Scientist: The target is a tetratricopeptide repeat protein from Thiotrichaceae: MEISTEMIQLLSQVGYLACFNGDVENGQMIMESVEDNCNGQAAALVGVAIARIYAGQFKEAAIILKDKVLTVEPDNMTAKCFLGISYFENDDKEGARDLFNEIIEKGGEDDKTIASFYLAELSNTRAVV

The starting minibinder is: HLTPKEEVEVAIISPNLEAAITTRAKLKVLKKKEPEHKDQIEAAISLAEEVITDMTKKLKEIL

Co-folded model of the target and the binder:
């Protein structure tokens, strides 16, 4: 069964957005159907990692993004943005800073807005016990 | 007036809500182009609509 490039792109986007919204089961199901046609596994894993972030599972999200997504798509700015958020929430200030600085240089406008906020928060960090 | 933290929440949610709205619209057009995949495309449209509803609710709670 042939699926067009446009259909593959749109289904992958919906799967990602469903995971972002917390519907990981349906999001993964759609992205797996696309993966069978176009090797979309990295997009599926980004979606799963985002669901982990919303569940407060920042260490698990970081492992997925760093070890499984960015190893195969090193320039995925969306993955780097969420990895930075995961590091920030898990108190890994150096890891977060490095990622957000890269996003300022290379990311899209919304990613840059997010990165600018977190970089300001990291600069204003007080000693925390 | 939004706090800086609320501005970040909007910056995270808003582009994805906009993407969901755009993707739904494109899927409706695609359904006409590729009727052989109508059922799969309609399932994707329904999921995008659910995302739009939920993200719109989240933004209303902020804004």
């Amino acid at each position: 069964m042939e699926i067009s490039t446009e259909m593959i792109q749109l289904l992958s986007q919906v799967g990602y957005l469903a995971c972002f919204n917390g519907d990981v089961e349906n999001g993964q199901m759609i992205m797996e159907s696309v993966e069978d046609n176009c090797n979309g596994q990295a997009a599926a894993l980004v979606g799963v990692a985002i669901a982990r972030i919303y569940a407060g599972q920042f260490k698990e999200a970081a492992i997925i993004l760093k070890d499984k997504v960015l190893t195969v798509e090193p320039d995925n700015m969306t993955a780097k943005c969420f990895l930075g958020i995961s590091y920030f929430e898990n108190d890994d200030k150096e890891g977060a800073r490095d990622l957000f600085n890269e996003i300022i240089e290379k990311g899209g406008e919304d990613d840059k807005t997010i990165a600018s906020f977190y970089l300001a928060e990291l600069s204003n960090t007080r000693a925390v016990v | 007036h939004l706090t800086p933290k609320e501005e970040v929440e909007v910056a995270i949610i808003s582009p994805n809500l906009e993407a969901a709205i755009t993707t739904r619209a494109k899927l409706k057009v695609l359904k006409k182009k590729e009727p052989e995949h109508k059922d799969q495309i309609e399932a994707a449209i329904s999921l995008a609509e659910e995302v739009i509803t939920d993200m719109t609710k989240k933004l209303k709670e902020i804004l």

Where do they meet?

Colleague: The binder's two helices cover a largely hydrophobic stretch of the target, including M7, L10, V14, L17 and F20. Its first helix also reaches target D110, T113, I114 and F117. All structures and binding effects here are computed predictions, not laboratory measurements.

Scientist: How does a candidate with the binder swaps Q40M and A48M fare?

Colleague: In the second helix, Q40 rests against target M7 and L11, while A48 grazes V14. The model finds it about as likely to bind, so the start remains the incumbent. M48 gains target V14 and L17, but M40 only skims its neighbours, and other contacts disappear. Gains and losses may cancel.

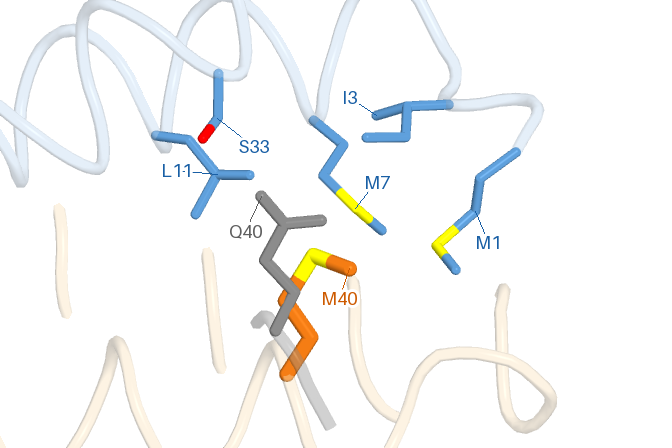
Q40M near target M7 and L11, with the old side chain gray, the new orange and target residues blue. Here and below, any dashes link polar atoms that lie close in one sampled model; the discussion ignores those that don't recur across predictions.

Scientist: And P15H with K33H, in the first helix?

Colleague: P15 touches target D110, and K33 forms a salt bridge with target E6. Predicted binding is essentially unchanged, and the incumbent stays. Neither histidine holds a steady contact, suggesting both original interactions are dispensable here.

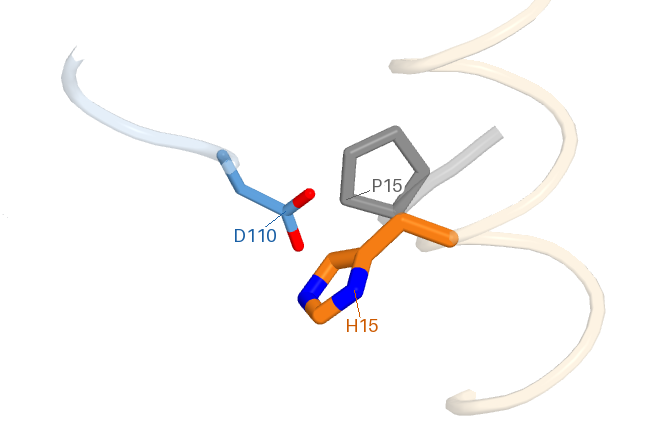
P15H beside target D110.

Scientist: What about Q40K with L47S?

Colleague: Q40 meets target M7 and L11; L47 nestles among target V14, A18, N26 and I30. This candidate underperforms in silico. It has no reliable placement, though serine plausibly leaves that mostly hydrophobic patch unfilled.

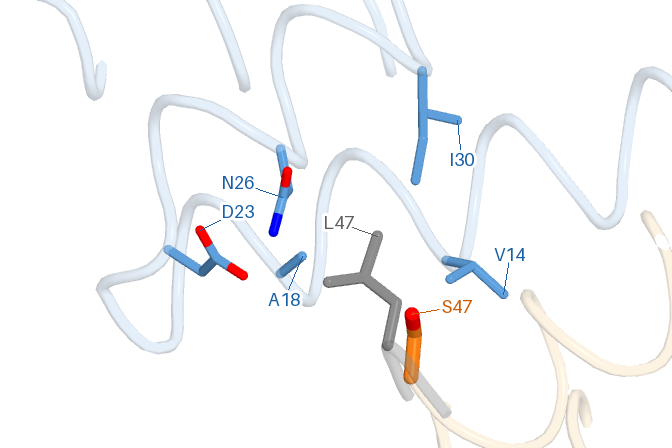
L47S among target V14, A18, N26 and I30.

Scientist: P4A with K26Y?

Colleague: P4 lies against target F117, and K26 against target L10. The model makes binding far less likely. It cannot settle on an arrangement, so contacts cannot tell us which swap matters.

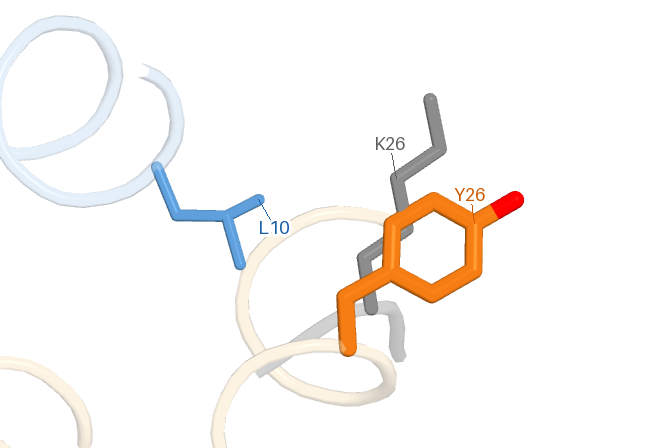
K26Y beside target L10.

Scientist: What happens with V8L and L27N?

Colleague: V8 also contacts target F117, and L27 target L10. A much weaker binder is expected. The pose is uncertain; a polar asparagine may suit L10 poorly, or the larger leucine may crowd F117.

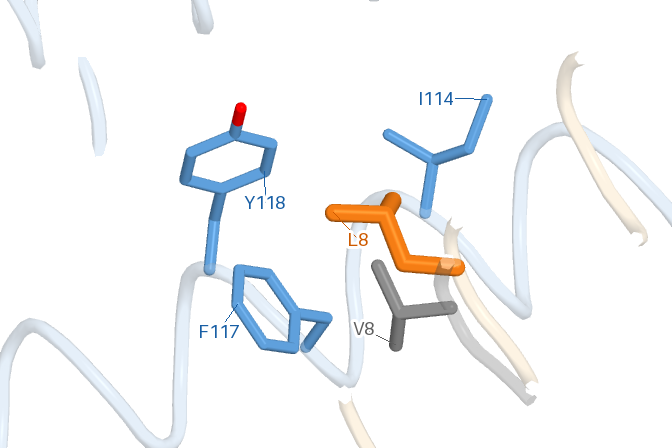
V8L near target I114, F117 and Y118.

Scientist: And I12F with E50K?

Colleague: I12 touches target F20 and I114, while E50, on the second helix, sits near the similarly negative target D23. This candidate is far more likely to bind, by the model, and becomes the incumbent. F12 keeps both partners and adds target C81, F82 and I85; K50 just brushes target N21 and D23. The ring probably fills a hydrophobic pocket while lysine removes repulsion, but their contributions aren't separated.

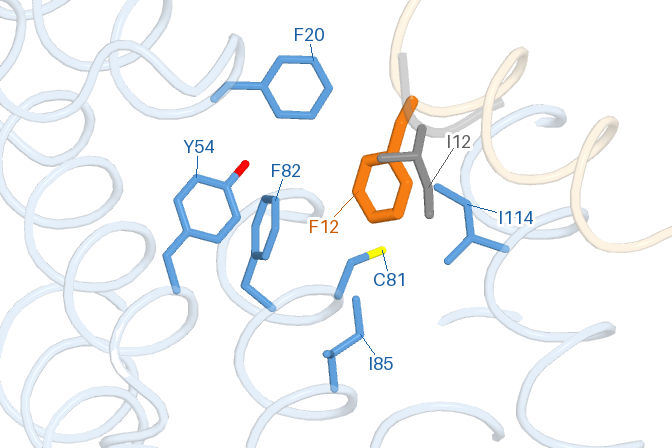
I12F among target F20, C81, F82, I85 and I114.

Scientist: How about A19L with Q40V?

Colleague: A19 scarcely reaches target Q13 and L17. Q40 contacts target M7 and L11 and here hydrogen-bonds to S33. The pair outperforms the incumbent in silico and is carried forward. L19 lies against target Y16 and L17, V40 retains M7 and L11, and binder T23 gains a hydrogen bond to target Q13. Fuller hydrophobic coverage may explain it.

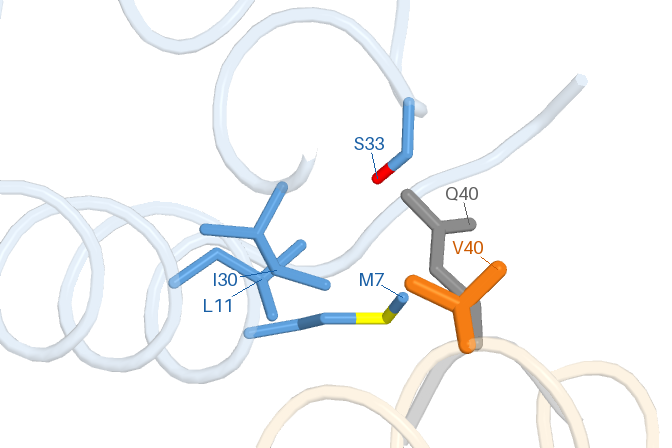
Q40V near target M7, L11, I30 and S33.

Scientist: K33R with A43L?

Colleague: K33 pairs with target E6; A43, in the second helix, grazes target I30. This is expected to be a weaker binder. R33 keeps the salt bridge and L43 reaches target M29 and I30, but binder V40 loses M7 and L11. Perhaps the added bulk unseats neighbouring packing.

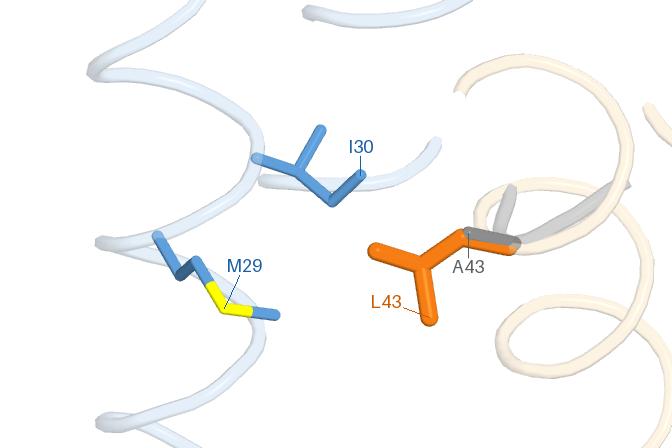
A43L beside target M29 and I30.

Scientist: What do V40Q and D54N do?

Colleague: V40 sits against target M7 and L11, and D54 hydrogen-bonds to target N21. By the model, binding becomes less likely. N54 keeps that bond, while Q40 bonds to the backbone of target S33 but loses L11. The polar contact may not repay the lost packing, though removing D54's charge could also matter.

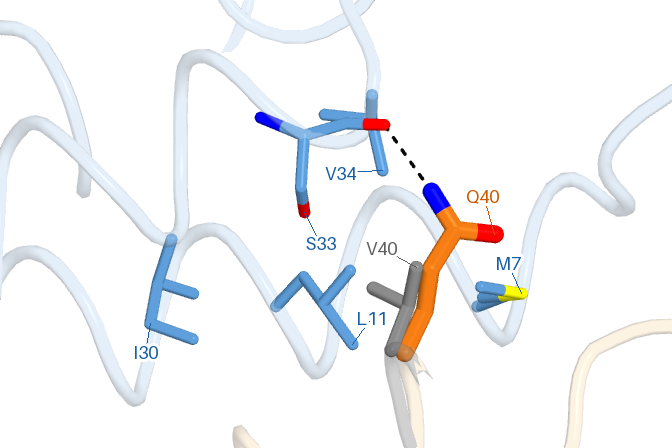
V40Q near target M7, L11 and S33.

Scientist: And F12W with A20T?

Colleague: F12 sits among target F20, F82, I85 and I114; binder A20 touches target L17. The candidate underperforms heavily in silico. T20 keeps L17, but W12 loses F82 and I85, suggesting tryptophan is too large to seat there. Threonine's share is unknown.

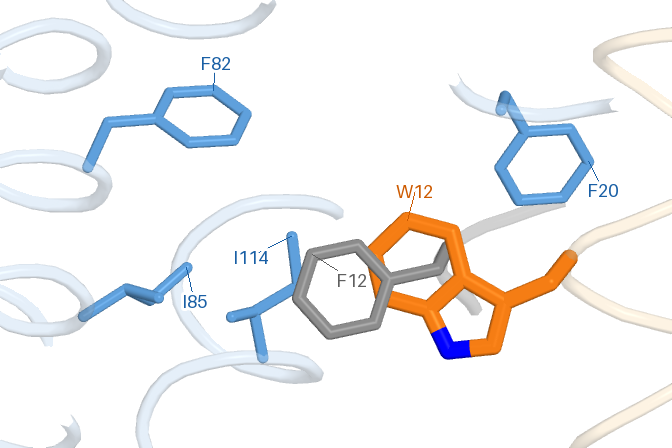
F12W among target F20, F82, I85 and I114.

Scientist: What about P4F with P15H?

Colleague: These prolines contact target F117 and D110, respectively. Binding is far less likely, according to the model. F4 adds target S116, H15 hardly reaches D110, and binder F12 loses target F82. Since P15H was tolerated earlier, suspicion leans toward P4F shifting the helix, but that was a different background.

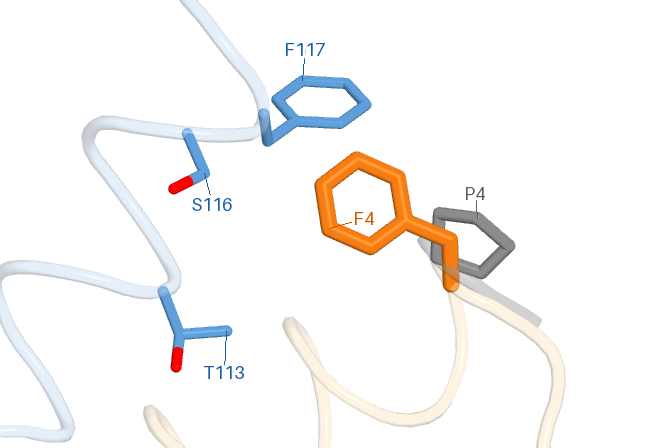
P4F near target T113, S116 and F117.

Scientist: A11V with K33E?

Colleague: A11 fits against target D110, T113 and I114, and K33 bridges to target E6. The prediction is a weaker binder. V11 keeps the same partners, while E33 puts negative charge beside E6. Repulsion could cost more than simply losing the bridge, as with histidine, though valine's bulk may contribute.

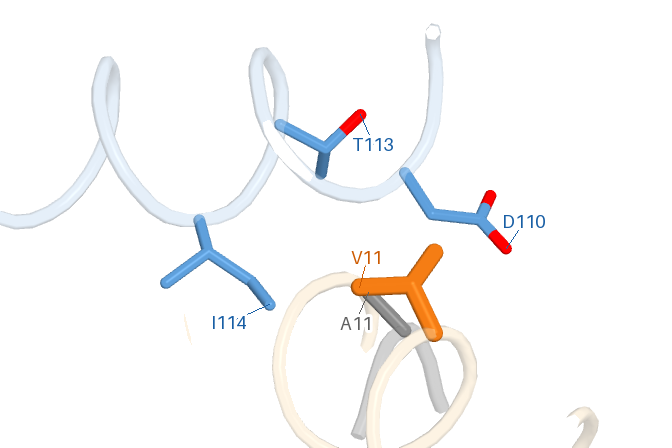
A11V beside target D110, T113 and I114.

Scientist: How do K26T and E34Y fare?

Colleague: K26 leans on target L10, and E34, in the binder's loop, hydrogen-bonds to target S4. They underperform the incumbent in silico. T26 still meets L10; Y34 trades the bond for contact with target M7, which binder V40 loses. That exchange may be unfavorable.

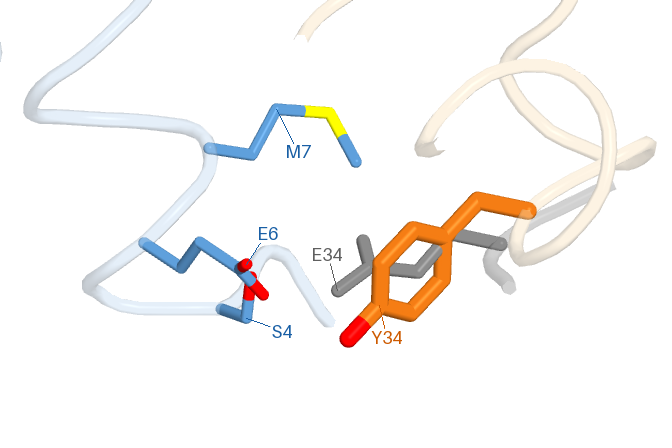
E34Y near target S4, E6 and M7.

Scientist: And E7D with L19I?

Colleague: Binder E7 skims target T113, while L19 covers target Y16 and L17. The model expects a much weaker binder. D7 remains peripheral, but I19 touches target Q13 instead of leucine's partners. Branching near the backbone may spoil the fit, although neither swap appears alone.

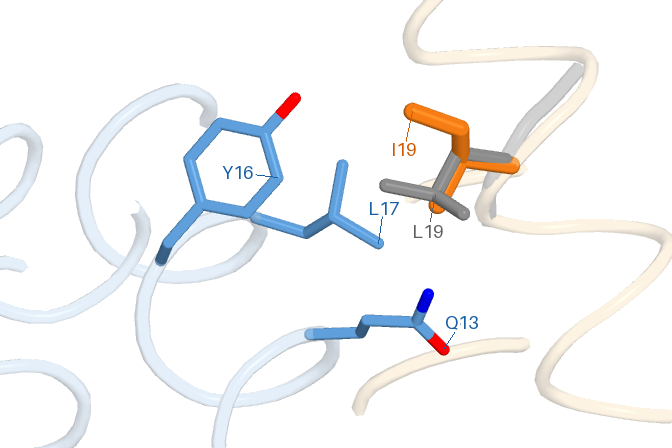
L19I near target Q13, Y16 and L17.

Scientist: N16D with L19Y?

Colleague: Binder N16 hydrogen-bonds to target Y16 and lies against Y16, L17 and F20; L19 shares Y16 and L17. This candidate is much less likely to bind, by the model. No dependable pose emerges, so burying a charge or crowding in a ring are only possible explanations.

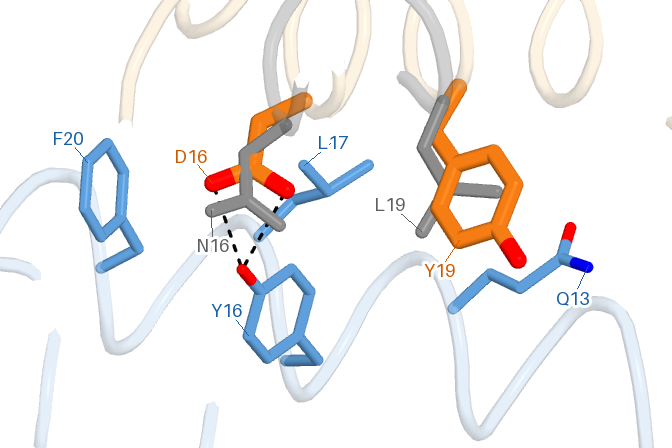
N16D and L19Y near target Q13, Y16, L17 and F20.

Scientist: What about F12I with L47I?

Colleague: F12 contacts target F20, F82, I85 and I114, and L47 contacts target V14, A18, N26 and I30. In silico, the candidate underperforms by a wide margin. I12 loses F82 and I85, and I47 loses N26 and I30. Shape and reach seem to matter beyond hydrophobicity.

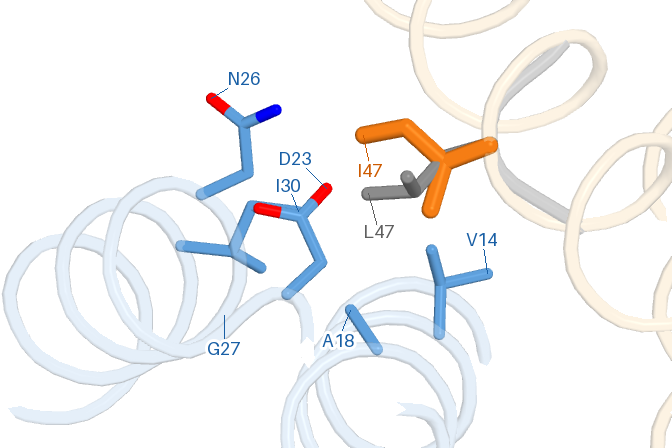
L47I among target V14, A18, N26 and I30.

Scientist: Which design comes out best overall?

Colleague: The incumbent carrying I12F, A19L, Q40V and E50K. Its interface is confidently modelled, and it is expected to be a far stronger binder than the start. Its sequence is: HLTPKEEVEVAFISPNLELAITTRAKLKVLKKKEPEHKDVIEAAISLAEKVITDMTKKLKEIL

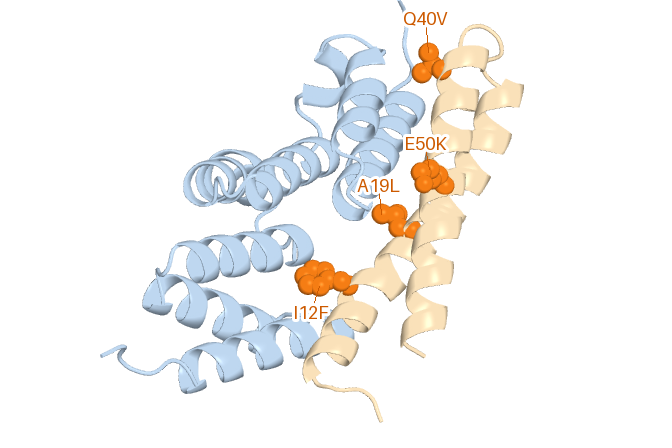
The final complex, with the target pale blue, the binder pale orange and the side chains changed by I12F, A19L, Q40V and E50K as orange spheres.

Scientist: So what does this target want from a binder?

Colleague: The predictions favor closely fitted hydrophobic side chains: phenylalanine at binder position 12 for target F20, F82, I85 and I114, leucine at 19 for Y16 and L17, valine at 40 for M7 and L11, and leucine at 47 for V14, A18, N26 and I30. They also favor keeping binder P4, V8 and A11 compact, K26 and L27 against target L10, and N16 and E34 available for hydrogen bonds.

They disfavor acidic side chains facing target E6 or D23, oversized rings at binder positions 12 and 19, and isoleucine at 12, 19 or 47. Added contacts seem unhelpful when they displace existing packing. Because the swaps come in pairs, each single-position preference remains an inference.